# Side-chain substitutions in a minibinder against a Pseudomonas DUF669 protein

The target, a DUF669 domain-containing protein from Pseudomonas: MKNNATGRFKWKVGAQAFESTDLGFVADDQSEDFVVQARSTASDGVDVELTLYIPERDPQRKKYTYGSHDEYQASVHYTVGGRPNSWQGGYVVREAADFSSSDPGIWRVKLIFGIEVALNGGVISIKGEGDVKGAAPWGKTLRKRFPSKPKRKPLPPG

The starting binder, a helical protein of 75 residues: METPAERLRREIEGMSPQEKADAVFAFLQENPDPDSLPVLAEFARERQVYRVLFFFAVKMDPEARERFREAVDSL

Co-folded model of the target and the binder:
């Protein structure tokens, strides 16, 4: 399967630094969510993947913090040897986004993150950032399944 | 005969949305069978569970992804 997403992600797990240009960028037409994937290989030869799920394509800069009760919260997984592990702490910042084109192939997002993941009885910290362009749409265009946050309108006084 | 995914579906029905999502994640982490996705799709009305199902679906082959999408569309 050819990967049409382009860009670069960098992150650290302890002392080990990772860099990836093997990216996925998938936009969900049913929910306005998107997923970014960054794949690499650890020094011991084990394949790893960062997967970041963002519940909004809003162009505004936004920080998502683990444990929020907001139903539009982000989710992050760190996959080690094919086994995904959910984040249990930290944040993701959507630093910049451009979803304005009708062509998903030029959509772009920049992310900054610092997360914690439970793995094999311990907690690991992952910090990094990345930039990706070129979304692959998920399925056919459909009506929204989940409402987006309403855009704020000026309200009359009182 | 009840499949493992069908058993999970029955067991988690009364849980909160986040508890369901956590249970589904743990299940799919250990049981990455694409046939589980359509079975668990009935919980996709809850965003927390949809997110987990979508996460696993994007990692699967195109036929499995389409079967999941069709199940979600039928809700």
């Amino acid at each position: 399967m050819k990967n049409n997403a382009t860009g670069r992600f960098k992150w650290k797990v302890g002392a080990q630094a990772f860099e990836s240009t093997d990216l996925g960028f998938v936009a969900d037409d049913q929910s306005e969510d998107f997923v970014v994937q960054a794949r690499s290989t650890a020094s011991d030869g084990v394949d790893v993947e960062l997967t970041l799920y963002i519940p909004e394509r809003d162009p505004q800069r936004k920080k998502y913090t683990y444990g929020s009760h907001d139903e539009y919260q982000a989710s992050v997984h760190y996959t080690v040897g094919g086994r995904p592990n959910s984040w249990q702490g930290g944040y993701v910042v959507r630093e910049a986004a451009d979803f304005s084109s009708s062509d998903p192939g030029i959509w772009r997002v920049k992310l900054i993150f610092g997360i914690e993941v439970a793995l094999n009885g311990g907690v690991i910290s992952i910090k990094g950032e990345g930039d990706v362009k070129g979304a692959a749409p998920w399925g056919k265009t459909l009506r929204k399944r989940f409402p987006s946050k309403p855009k704020r309108k000026p309200l009359p006084p009182g | 005969m009840e499949t493992p995914a069908e058993r999970l579906r029955r067991e988690i029905e009364g849980m909160s949305p986040q508890e369901k999502a956590d249970a589904v994640f743990a299940f799919l982490q250990e049981n990455p069978d694409p046939d589980s996705l359509p079975v668990l799709a009935e919980f996709a009305r809850e965003r927390q569970v949809y997110r987990v199902l979508f996460f696993f679906a994007v990692k699967m082959d195109p036929e499995a992804r389409e079967r999941f999408r069709e199940a979600v569309d039928s809700l």

The site lies on the target's β-strands and adjoining loops. It includes the acidic D28 and D33, the aromatic Y53, H77, W138 and F146, and a patch around R83 and P84. The binder meets it mainly with helix 4, flanked by helices 2 and 5.

All structures and effects described here come from prediction, not measurement. Each mutant is compared with the template, the best design so far, and its substitutions are kept only if it ranks higher.

## Helix 4 and its surroundings

The first mutant is R47E, in helix 4. Binder R47 forms a salt bridge with target D33 and rests against target Y72 and F146. The calculation strongly disfavors the change, and no reliable pose emerges. Glutamate probably replaces an attraction to D33 with repulsion.

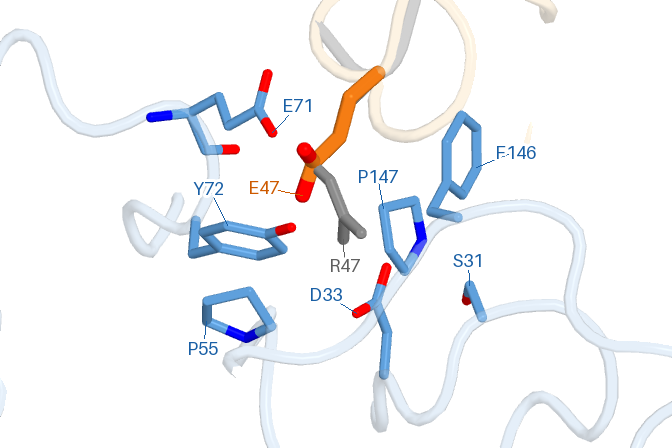
R47E placed on the template's pose near target D33, Y72 and F146, with the old side chain gray, the new one orange and target residues blue. Each close-up shows one of several predicted models, with close polar atoms joined by dashes; the description keeps to bonds found in a majority of the models.

R45K alters a helix 3 arginine that only grazes target F146. The ranking is essentially unchanged, so the template stays. Lysine makes the same glancing contact, although binder Y50 loses a hydrogen bond to target Q30. Either positive side chain seems acceptable at this margin.

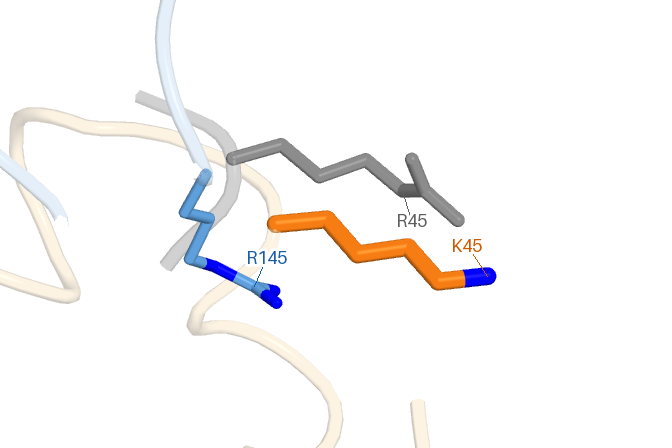
R45K beside target R145.

In helix 5, V72P replaces a valine that lies against target R145 and hydrogen-bonds to it through the backbone. This mutant ranks lower and cannot be placed with confidence. Proline lacks an amide hydrogen and restricts the backbone, so it may distort the end of the helix.

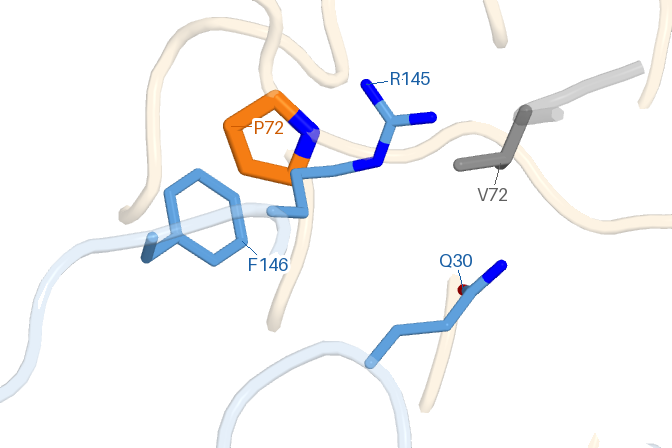
V72P on the template's pose, with target Q30, R145 and F146.

V58F enlarges a helix 4 side chain that touches target V26 and W138. The calculation is indifferent, and valine stays. Phenylalanine keeps both contacts and reaches target M1, while binder A57 leaves W138 and binder Y50 and D73 lose hydrogen bonds to target Q30. Gains and losses may cancel.

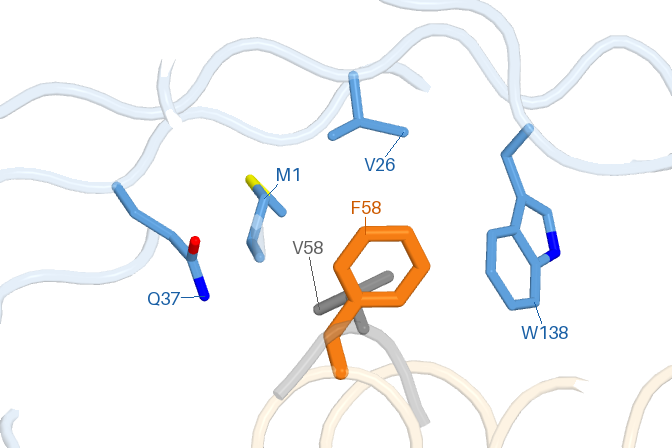
V58F among target M1, V26 and W138.

## Helix 2 and target P84

F25T removes a helix 2 ring that lies across target H77, P84 and S86. The mutant is strongly favored by the calculation and becomes the template. Threonine touches only P84, but the pose shifts: binder R51 gains a salt bridge to target D33 and binder Q29 meets target R83, while binder R47 leaves target Y72 and F146. The bulky ring may have kept the binder from settling into this arrangement.

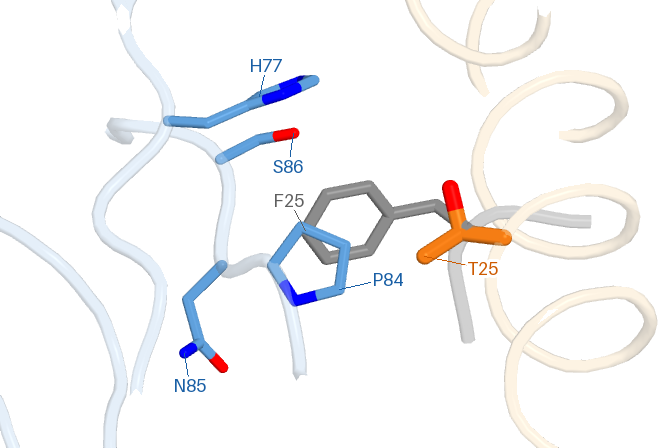
F25T near target H77, P84 and S86.

## The middle of helix 4 and neighboring helix 3

R47W replaces an arginine that now pairs with target D33, hydrogen-bonds to the backbone of target S31 and touches target P55, P157 and G158. It ranks far lower. In a shifted pose, tryptophan lies against target S31, F146, P150 and R152. These contacts apparently cannot compensate for the lost charge pair.

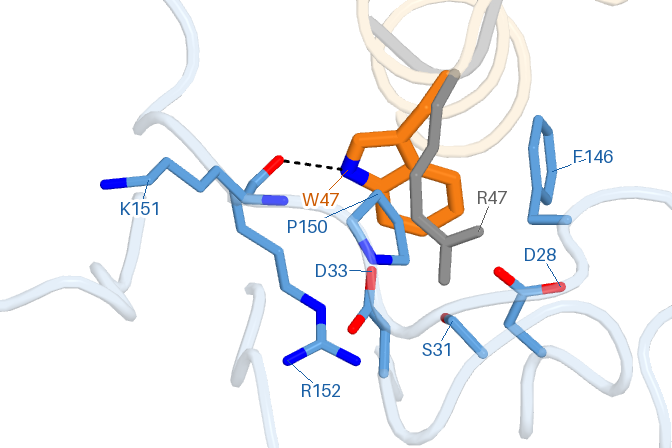
R47W near target S31, D33 and F146, with the old binder laid onto the new pose.

Binder F54 sits against target V26, D28, V35 and W138, and F54Y adds a hydroxyl to its ring. The calculation heavily disfavors this mutant and finds no dependable pose. The rigid ring may leave the hydroxyl little freedom to find room or a partner.

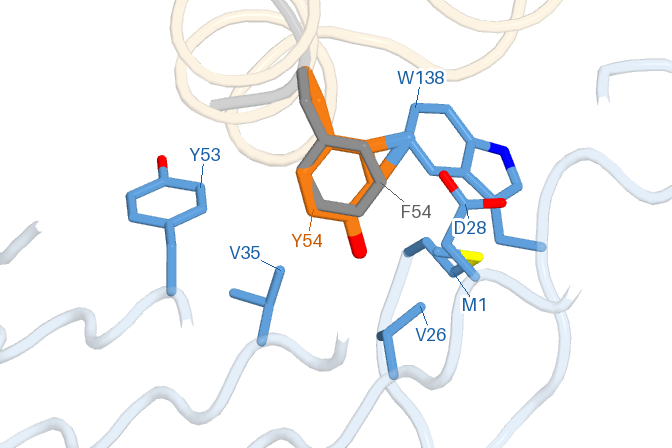
F54Y with target V26, D28, V35 and W138.

F54L puts a smaller hydrocarbon against the same four residues. It too ranks much lower, with an uncertain pose. Leucine may cover W138 less well, and it offers nothing to the charge of D28.

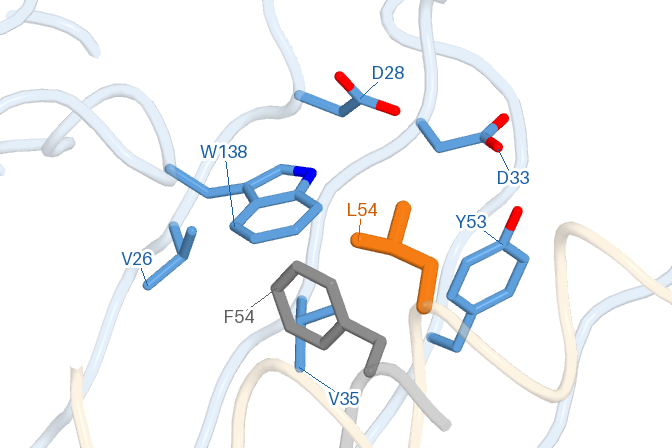
F54L amid target V26, D28, V35 and W138.

In helix 3, A44L enlarges an alanine that just brushes target L155. The mutant ranks far below the template and has no trustworthy pose. So faint a contact does not explain the result, though crowding is possible.

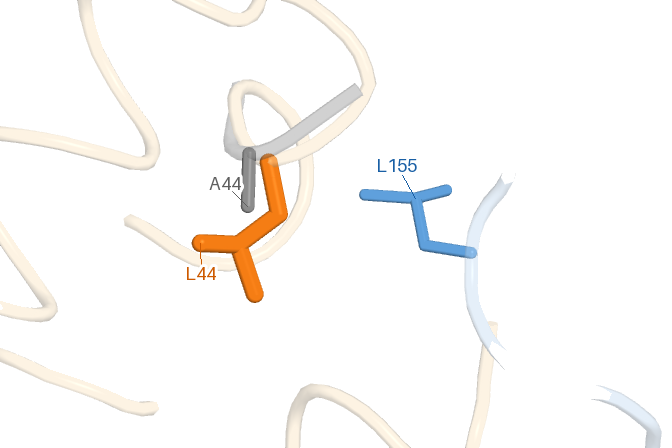
A44L on the template's pose, beside target L155.

The next mutant combines F54R, at the position facing target V26, D28, V35 and W138, with L75V, at the binder's last residue, which has no persistent target contact. It ranks higher, and both substitutions enter the template. R54 forms a salt bridge with D28 while still lying against W138, and V75 remains unengaged. As the pose shifts, binder Q48 and R51 gain hydrogen bonds to target Q73 and S75, respectively, and binder K59 loses a salt bridge to target E49. Arginine plausibly suits a spot that is both acidic and aromatic, but neither substitution is tested alone, so the credit cannot be assigned.

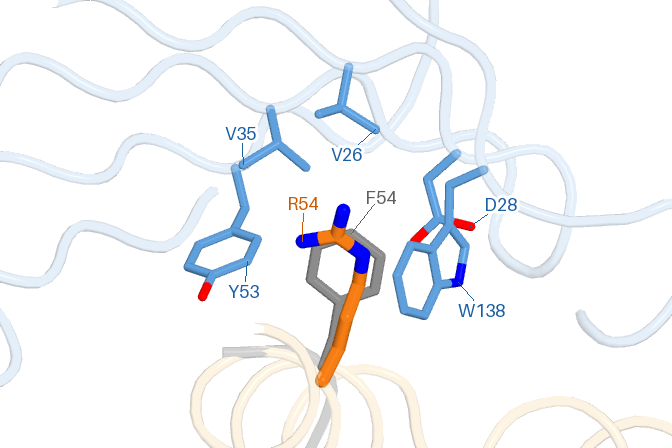
F54R near target D28, V35 and W138.

## Binder residues around target D33

R47Y replaces an arginine that in this template pairs with target D33, hydrogen-bonds to the backbone at target S31 and E71, and touches target P55 and F146. It is strongly disfavored, and its placement is unresolved. Tyrosine can donate a hydrogen bond but lacks the positive charge that D33 seems to require.

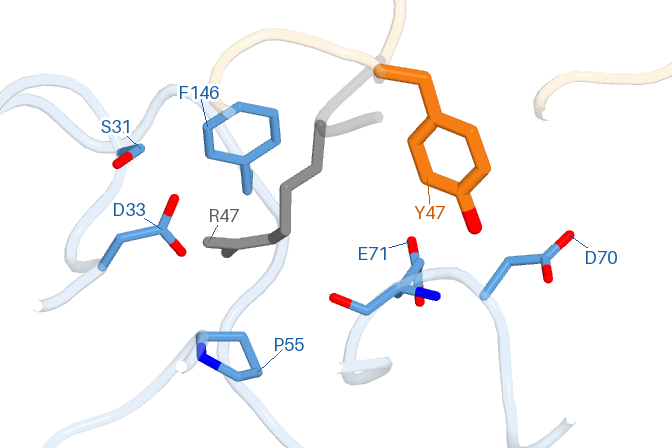
R47Y on the template's pose, with target S31, D33, P55, E71 and F146.

R45N and R47W together remove those same R47 contacts and the arginine that skims target F146. The pair ranks much lower, without a credible pose. R47W alone was very costly on an earlier template, so it is the likelier cause, and the effect of R45N remains unknown.

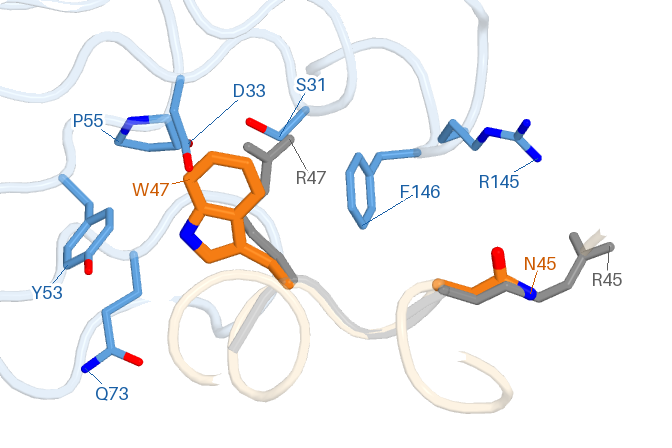
R45N and R47W on the template's pose, near target D33, R145 and F146.

R51M changes the other arginine paired with target D33. Binder R51 also lies against target Y53 and S75 and hydrogen-bonds to both, as well as to the backbone of target Q73. The mutant ranks far lower. The binder adopts a different pose, with methionine against target Y53, S75 and H77. Methionine can mimic arginine's hydrocarbon stem but not its charged tip, which probably fixes the helix in place.

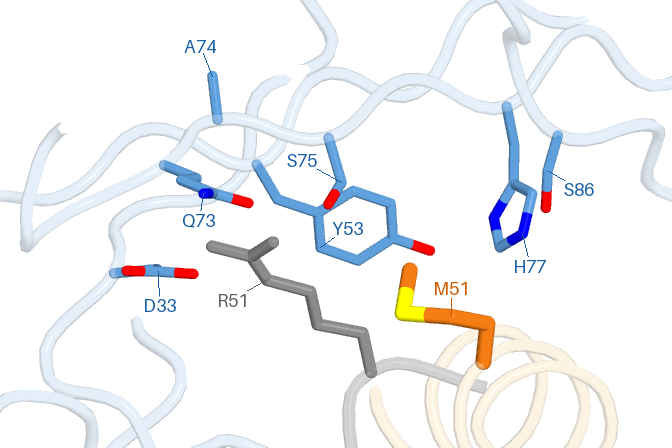
R51M among target D33, Y53, S75 and H77.

## Helix 2 at the edge of the site

T25L replaces a threonine that by now has only slight contact with target P84. The calculation favors leucine, and this mutant becomes the template. L25 packs against P84, and binder R51 gains contact with target A74. Leucine probably supplies a nonpolar surface for the proline ring without the broad, rigid shape of the original phenylalanine.

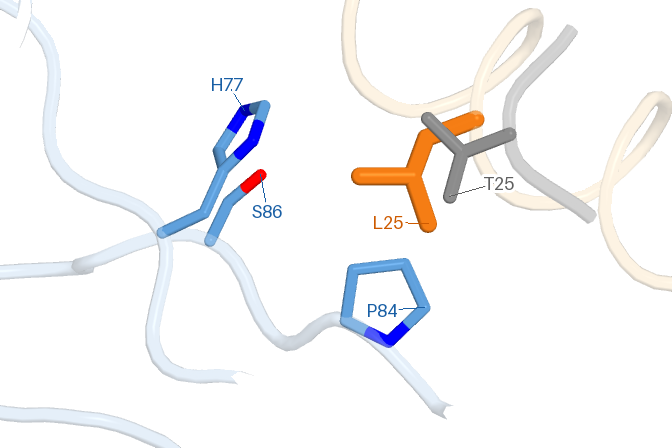
T25L beside target H77, P84 and S86.

## Helix 4 across the strands

Y50M and R51I change adjacent binder residues. Y50 hydrogen-bonds to target D28 and touches target Q30, S31 and F146. R51 pairs with target D33, touches Y53 and A74, and hydrogen-bonds to Q73 and S75. The calculation strongly disfavors the mutant and yields no firm pose. Losing polar partners for both aspartates is a likely reason, though the two effects cannot be separated.

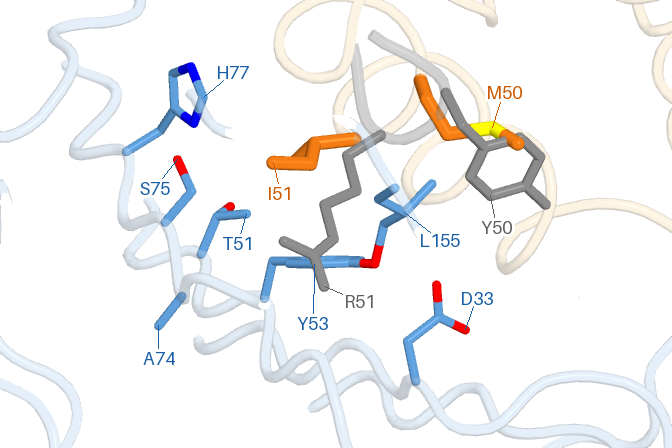
Y50M and R51I near target D33, Y53, A74 and S75.

F55Q exchanges the binder ring that rests on target H77 and P84 for an amide. This mutant ranks far lower, and its pose is doubtful. Flexible, polar glutamine is probably a poor replacement for a flat surface against these two rings.

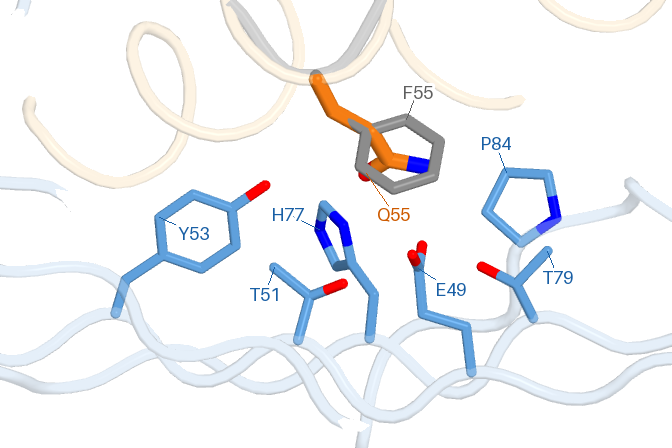
F55Q on the template's pose, with target H77, T79 and P84.

R51M returns with V58I, altering both the arginine paired with target D33 and the valine against target W138. The combination is heavily disfavored, with no convincing pose. The earlier result for R51M alone could account for this, so little can be concluded about isoleucine.

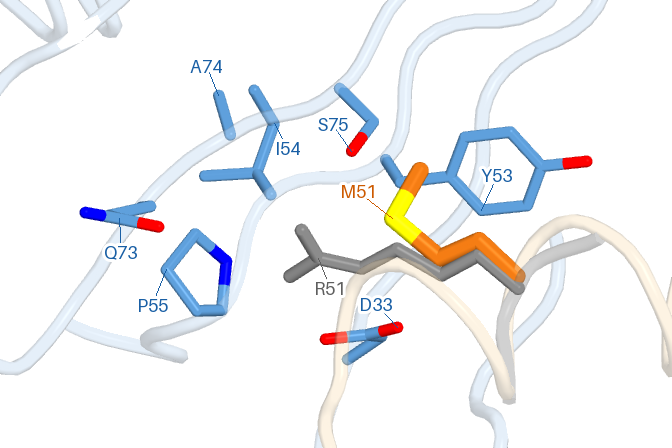
R51M on the template's pose, near target D33, Y53, Q73 and S75.

R51Y places an aromatic ring where arginine links target D33, Y53, Q73, A74 and S75. It ranks far below the template and cannot be positioned reliably. Like methionine, tyrosine is uncharged, which again suggests that the salt bridge and its accompanying hydrogen bonds matter.

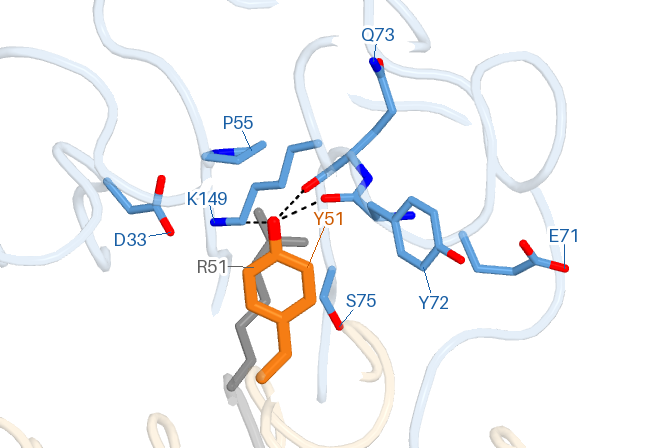
R51Y with target D33, Q73 and S75.

## What the target asks of a binder

The best design carries F25L, F54R and L75V: METPAERLRREIEGMSPQEKADAVLAFLQENPDPDSLPVLAEFARERQVYRVLRFFAVKMDPEARERFREAVDSV

It ranks far higher than the starting binder, and its interface is predicted with confidence.

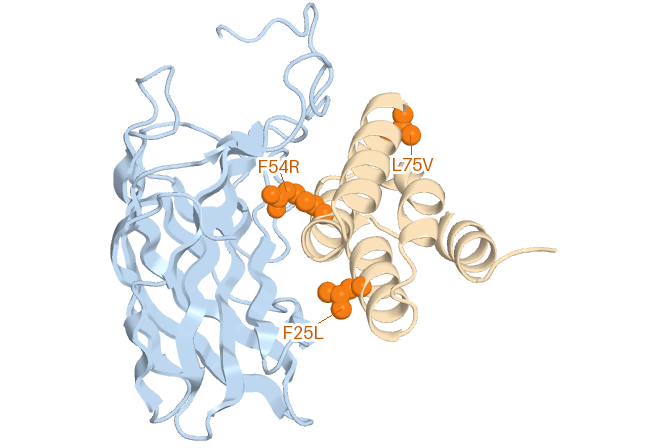
The final complex, with the target pale blue, the binder pale orange and side chains that differ from the start as orange spheres.

The predictions favor a helix 4 that presents arginines to the target's aspartates. Binder R47 and R51 both pair with target D33 and have the strongest support, since every mutant lacking either ranks far lower. Binder R54 pairs with target D28 and lies against W138, although its benefit is seen only together with L75V. Binder Y50 adds a hydrogen bond to D28.

Around this charged center, the calculation favors fitted nonpolar contacts: phenylalanine at binder position 55 against target H77 and P84, and leucine at position 25 against P84. Position 58 accepts valine or phenylalanine against target W138, and position 45 accepts arginine or lysine.

The predictions argue against acidic or neutral replacements at binder positions 47 and 51, tyrosine or leucine at 54, glutamine at 55, phenylalanine at 25, leucine at 44 and proline at 72.